# Shaping a minibinder against an ArsR family regulator

The target is an ArsR family transcriptional regulator from Alphaproteobacteria. Its site is a mostly helical surface where nonpolar side chains lie among charged and polar ones, and the binder is an 80-residue helical miniprotein.

Target sequence: MAPILKSFAALSDETRMSIVDQLIAKGELPAGDLAPGAGISAPAISRHLKVLREAGLVTQRADGTKRLYSARPEGLRMIAEWTQSRRAFWEGGLDRLETALMEDDT

Starting binder: SAEDVIALVLILEKMIKKGASDEEVLMMFFIVKINLFVEYGNDFMKDIRKIEKDFKNGDKKKARKDLKKLVKKLKKKAKQ

The two are predicted to dock like this:
């Protein structure tokens, strides 16, 4: 299995990106605190959290009868390292854009 | 590494300067946030989220200025 592909597949959804964004900004949260945005129901949030958890991007901790979720640094590190390894690609893309803009200079 | 994160923040600033689409810029904001979180935890999350909010509000000049300030903060952190 290609773990990095599973991570990108899990993040190829606006709701799941928003969940990860909220967890890295706010820390550990119950599912109920993640739902209030664009009218997402509690069962729908649970499904998204399951996908993120199975991809290793989010971890779950039991606190009595409640479940608390947090961003999992180890899973996110794989994405971070992948994007860092592409640094020359990102820098090369900027150089090509800069050349095109200089020809159009607005 | 700290140097790689700084480079990604500078790339984001230049994408805004050169008029990359909002969708591309917002995706790069997400990539930068993941990198900041992995390297520094929550130390810079307020900074980057405020900059992203200013970008979404159309304040691109302010967002670029504050990205450059964030680079300076990151360089200081890397020297500690």

All structures and binding effects described here are computed, and none has been measured. At the start, binder helix 1 lies along the target from Q84 to E98, helix 2 spans the surfaces around target M17 and L76, and helix 3 meets target D21, I24 and A25. Mutations are always in the binder, and each mutant is built on and compared with the running best.

## 1. M28→F/M45→I

What happens when two methionines become phenylalanine and isoleucine?

Prediction: Modelled affinity increases, and this mutant becomes the running best. On helix 2, M28 has no lasting partner, whereas F28 rests against target W90. On helix 3, I45 keeps the methionine's contact with target I24. The new aromatic pairing is a plausible cause, but neither mutation is tested alone.

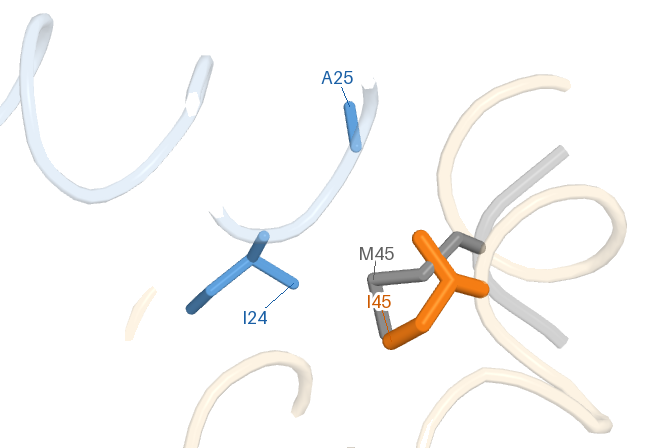
M45→I beside target I24 and A25, with the old side chain gray, the new one orange and target residues blue. Each close-up shows one of several predicted models, with close polar atoms joined by dashes; only those that persist from model to model count as bonds in the text.

## 2. V5→Q/A7→T/R49→K

How do two polar substitutions on helix 1 combine with a lysine on helix 3?

Prediction: The combination is predicted to be harmful and is dropped. T7 loses alanine's contact with target R87, while position 5 only grazes target Q84 either way. K49 stays against target A25 but lacks arginine's salt bridge to target D21. Hydrogen bonds from binder S1 to target Q84 and binder N35 to target T83 also disappear, so several losses could contribute.

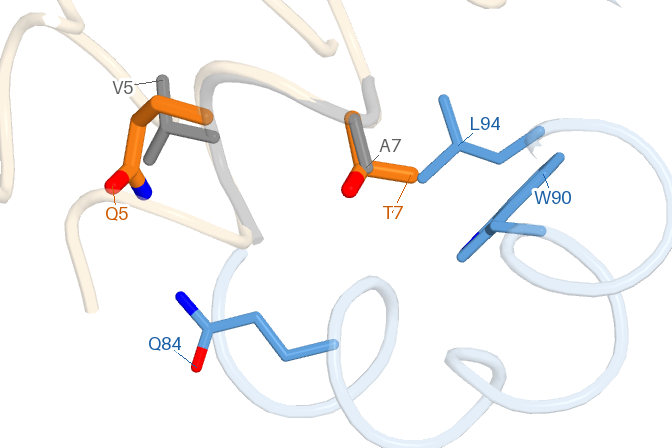
A7→T and V5→Q near target Q84, W90 and L94, with the old binder laid onto the new pose.

## 3. N42→R

What does a long arginine do in place of this helix 3 asparagine?

Prediction: It is predicted to be helpful and is carried forward. N42 only brushes target I24, but R42 hydrogen-bonds to the backbone of target L23 and I24. Its length probably brings its donor groups within reach of carbonyls exposed near the end of that target helix.

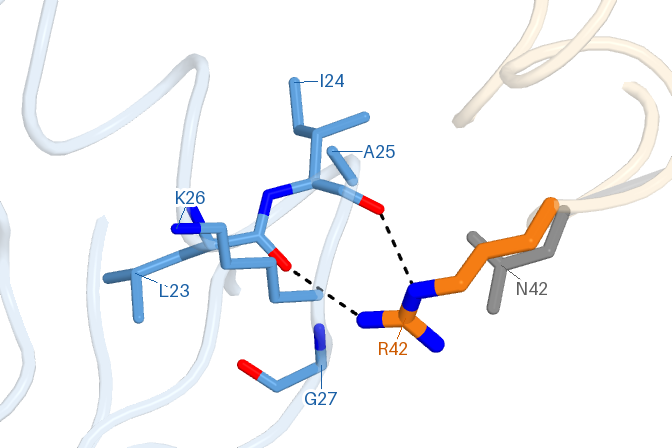
N42→R with target L23, I24, A25, K26 and G27.

## 4. K14→R/F37→L/R49→V

What follows from an arginine on helix 1 and smaller side chains on helices 2 and 3?

Prediction: Computed affinity increases, and all three mutations join the running best. R14 keeps the contact with target L94 and adds a salt bridge to target E98. L37 retains target I24 and P73 but gives up the ring's contacts with target A71 and L76. V49 touches target A25 without bridging to target D21, so that salt bridge appears dispensable here. Binder I34 also gains target A80, and binder R42 bonds to the backbone of target A25. The credit cannot be assigned to one mutation.

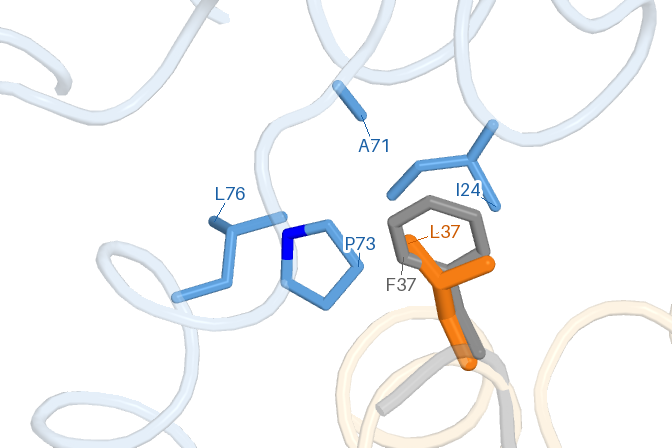
F37→L among target I24, A71, P73 and L76.

## 5. L37→M/I45→E

How do methionine and glutamate fare beside target I24?

Prediction: Expected affinity decreases sharply, so the running best stands. M37 adds target A71 to leucine's contacts. E45 keeps target A25 but loses target I24, and binder I34 loses target A80. Placing a carboxylate by a nonpolar patch is a likely cost, although the methionine may share responsibility.

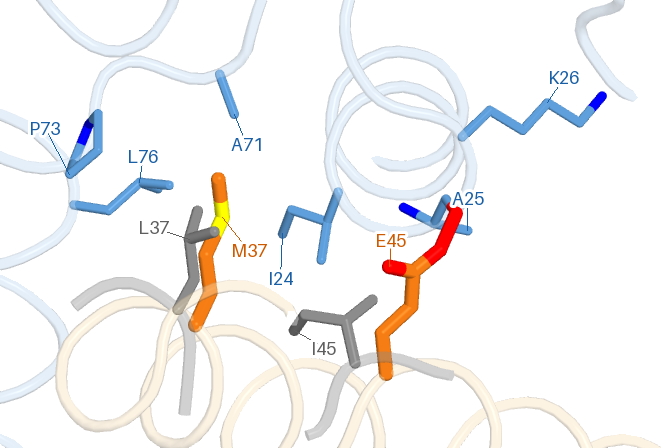
L37→M and I45→E with target I24, A25, A71 and P73.

## 6. L37→E/V38→K

What if two neighbors on helix 2 take opposite charges?

Prediction: The pair is predicted to be very harmful and is discarded. In the running best, L37 meets target I24 and P73, and V38 meets target L76, R77 and A80. The mutant cannot be placed reliably on the target, so its contacts are unknown. Burying charges against this largely nonpolar surface would plausibly be costly.

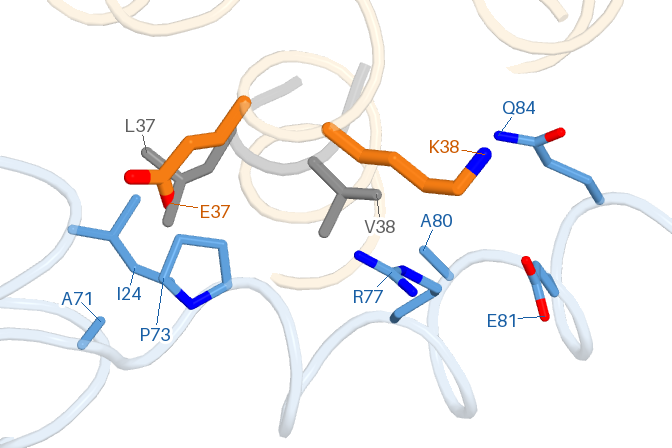
L37→E and V38→K with target I24, P73, R77 and A80.

## 7. E3→W/V49→W

What is the effect of a tryptophan on each of helices 1 and 3?

Prediction: Modelled affinity decreases, and neither is kept. W3, like E3, only skims target R87, and W49 reaches just target A25, as valine does. Elsewhere, binder K18 gains contact with target E98, and binder E39 hydrogen-bonds to target Q84. The large rings find no new partners, but the contacts do not explain the decline.

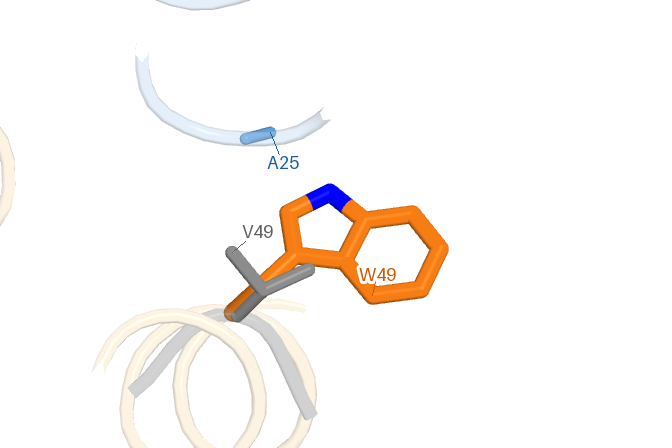
V49→W next to target A25.

## 8. I34→F

How does an aromatic ring fare in the middle of helix 2?

Prediction: This mutation is predicted to be harmful, so I34 stays. F34 keeps isoleucine's contacts with target L76, I79 and A80 and adds target T83. The ring may fit this space less comfortably than the smaller branched side chain, a reminder that touching more residues need not improve a design.

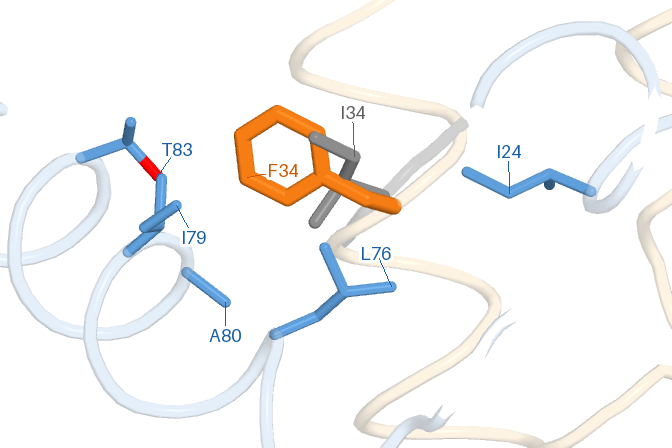
I34→F among target I24, L76, I79, A80 and T83.

## 9. R14→V/F30→Y

What comes of shortening a helix 1 side chain while adding a hydroxyl to a helix 2 ring?

Prediction: Computed affinity decreases, leaving the running best unchanged. V14 still touches target L94 but cannot form the salt bridge to target E98. Y30 stays against target M17 and D21 and gains a hydrogen bond to that methionine's backbone, yet loses target L11 and V20. Either the lost charge pair or the reduced nonpolar contact could be responsible.

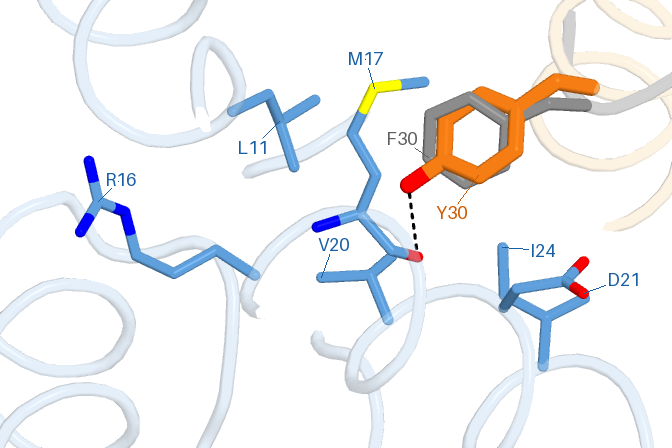
F30→Y with target L11, M17, V20 and D21.

## 10. D4→G/K18→E/V38→L

How does the design respond to a glycine and a charge reversal on helix 1, plus a leucine on helix 2?

Prediction: Expected affinity decreases greatly, and the mutant is set aside. G4 loses aspartate's salt bridge to target R87 and most of its contact with target Q84. E18 lacks even lysine's faint contacts around target E98, which may repel it. L38 trades target A80 for P73. Binder I34 also loses target A80, and binder I11 and R14 lose target L94, suggesting a disturbance across both helices.

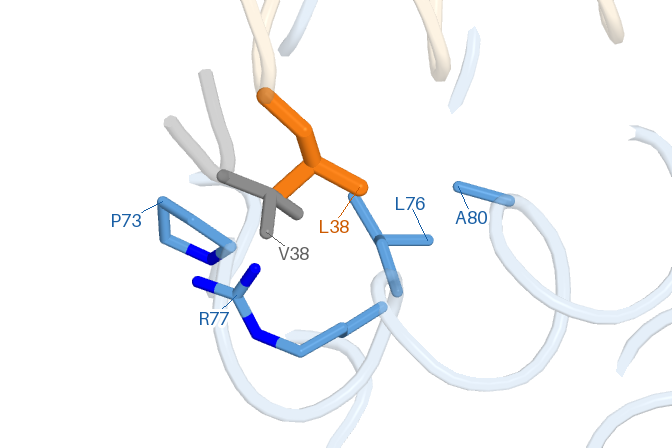
V38→L beside target P73, L76, R77 and A80.

## 11. V38→L/E39→F/I48→L

What if leucine 38 comes with a neighboring phenylalanine and a leucine on helix 3?

Prediction: These mutations are predicted to be strongly harmful, and none is retained. L38 touches target P73 and R77 but loses valine's contacts with target L76 and A80. F39 gives up a glancing contact with target Q84, and position 48 has no regular partner either way. The hydrogen bond from binder N35 to target T83 also goes. The longer side chain at 38 may unsettle helix 2.

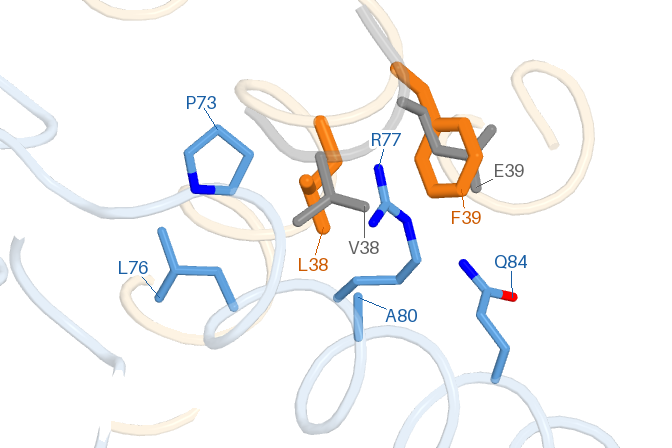
V38→L and E39→F with target P73, L76, R77, A80 and Q84.

## 12. A7→N/N35→I/L37→M

What results when helix 1 gains an asparagine and helix 2 takes isoleucine and methionine?

Prediction: Modelled affinity decreases steeply, and the running best holds. I35 sits against target A80 and T83, but its side chain cannot make asparagine's hydrogen bonds to target T83 and Q84. N7 leaves target R87 and scarcely reaches target E91. M37 adds target A71, while binder I34 loses target I79 and A80. The missing hydrogen bonds are a reasonable suspect, though their effect is not isolated.

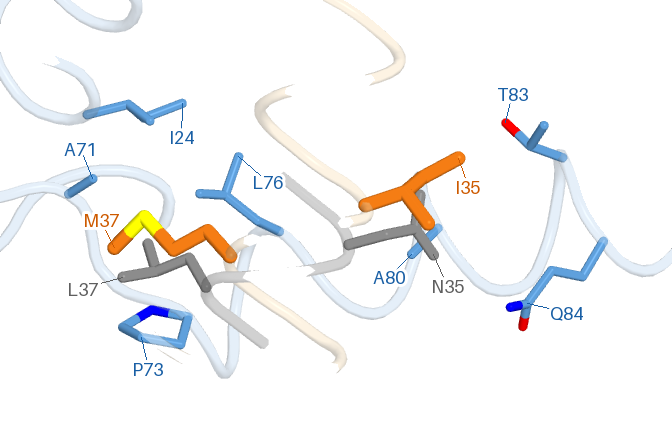
L37→M and N35→I with target I24, A71, P73, A80, T83 and Q84.

## 13. A7→L

What does leucine do in place of this small helix 1 residue?

Prediction: It is predicted to be harmful, and alanine remains. L7 exchanges target R87 for target W90, E91 and L94, and binder L8 gains target T83 and W90. Meanwhile, binder I34 loses target A80, and binder N35 loses its hydrogen bond to target T83. Extra bulk here seems to shift the binder at the expense of helix 2.

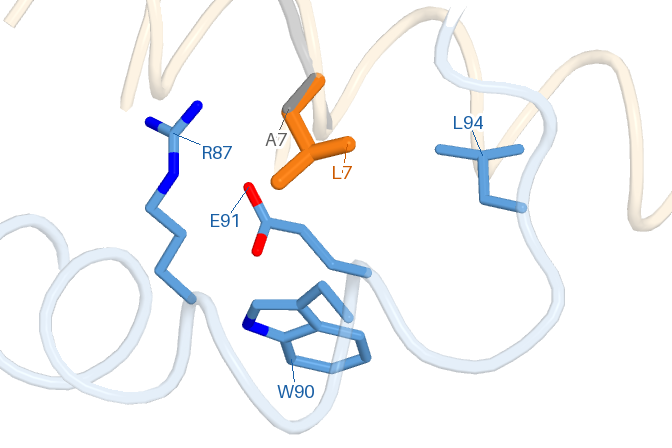
A7→L near target R87, W90, E91 and L94, with the old binder laid onto the new pose.

## 14. S1→G/D4→E

How do a terminal glycine and a longer acidic side chain on helix 1 affect the design?

Prediction: Computed affinity increases, making this the running best. G1 preserves serine's backbone hydrogen bond to target Q84. E4 also stays against target Q84, but without aspartate's salt bridge to target R87. These contacts do not account for the gain, and either mutation could be its source.

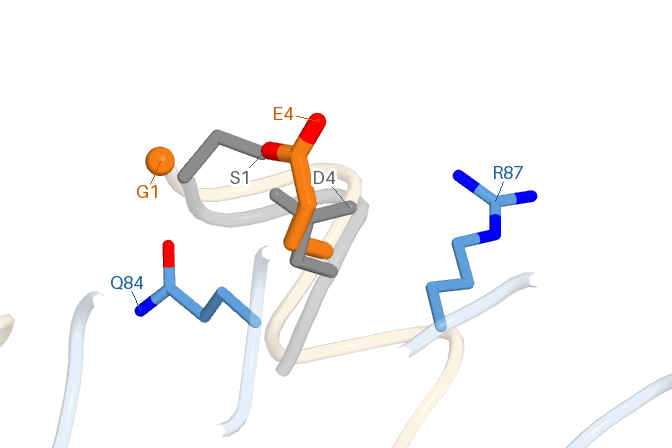
D4→E and S1→G beside target Q84 and R87.

## 15. L8→A/V38→L/R42→F

What happens when each helix receives a different nonpolar residue?

Prediction: Expected affinity decreases substantially, and the mutant is rejected. In the running best, L8 lightly touches target T83, Q84 and W90, V38 nestles against target L76, R77 and A80, and R42 bonds to the backbone of target I24 and A25. No dependable arrangement emerges for the mutant. Phenylalanine cannot supply arginine's hydrogen bonds, and leucine may again fit poorly at 38, but both explanations are inferences.

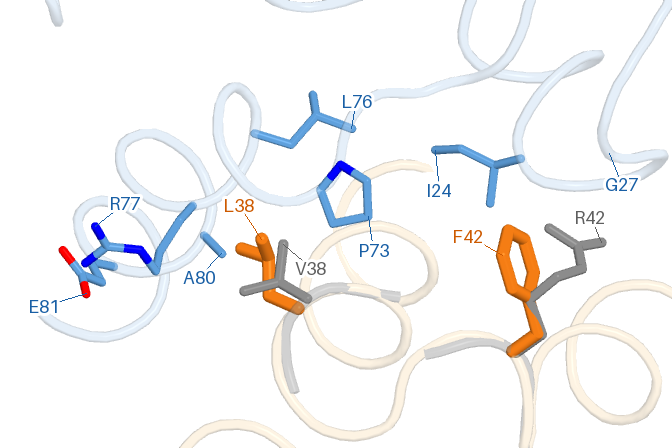
V38→L and R42→F near target I24, G27, P73, L76, R77 and A80, with the mutant laid onto the earlier design's pose.

## 16. D54→E

What does lengthening this acidic side chain on helix 3 do?

Prediction: The mutation is predicted to be harmless, with computed affinity about the same, and the running best keeps D54. Neither residue makes lasting contact with the target, which fits the lack of effect.

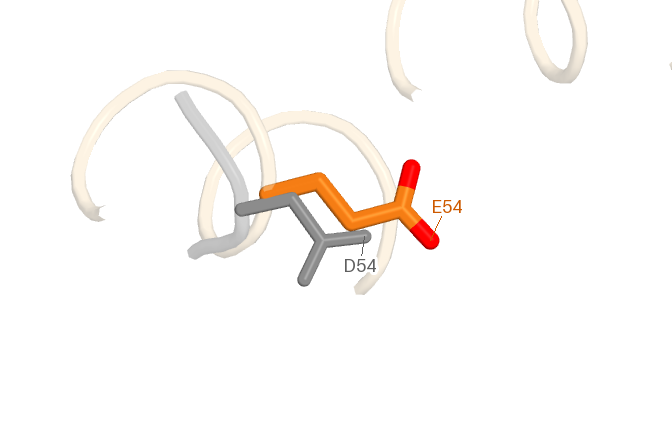
D54→E, with no target residue close enough to be drawn.

## What this target wants from a binder

The overall best is mutant 14, with predicted affinity far above that of the start. It carries S1→G/D4→E/K14→R/M28→F/F37→L/N42→R/M45→I/R49→V, and its interface is modelled with confidence.

Final binder: GAEEVIALVLILERMIKKGASDEEVLMFFFIVKINLLVEYGRDFIKDIVKIEKDFKNGDKKKARKDLKKLVKKLKKKAKQ

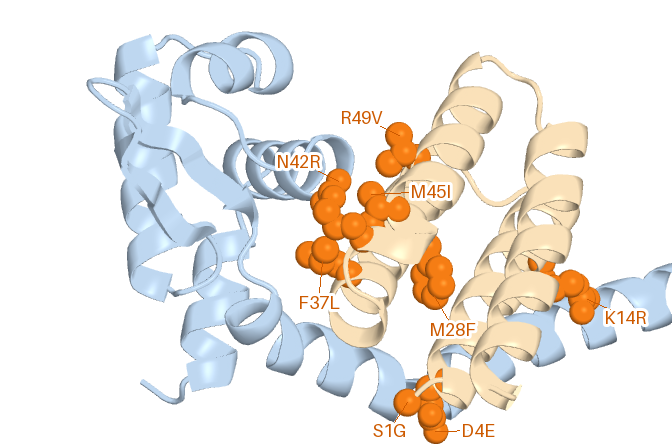
The final complex, with the target pale blue, the binder pale orange and side chains that differ from the start as orange spheres.

The predictions favor a closely fitted nonpolar center on binder helix 2: F30 against target L11, M17 and V20; I34 against target L76, I79 and A80; L37 against target I24 and P73; and a compact V38 against target L76, R77 and A80. Binder I11 and F28 cover target W90, while binder I45 and V49 extend the nonpolar surface around target I24 and A25.

Around that center, they favor well-placed polar groups. Binder N35 hydrogen-bonds to target T83 and Q84, and R42, the only mutation predicted to help on its own, reaches the target backbone at I24 and A25. Binder K33 pairs with target D21. Positive side chains at 14 and 18 appear to suit the region around target E98, with K18 holding that salt bridge in the final model.

The predictions disfavor phenylalanine at binder position 34 and leucine at 7, where every replacement for alanine accompanies a decline. Charges at 37, 38 or 45, leucine at 38, methionine at 37 and nonpolar replacements at 35 or 42 all accompany large predicted losses, though only in combined mutants. Overall, the predictions favor matching size and polarity to each patch over simply adding contacts.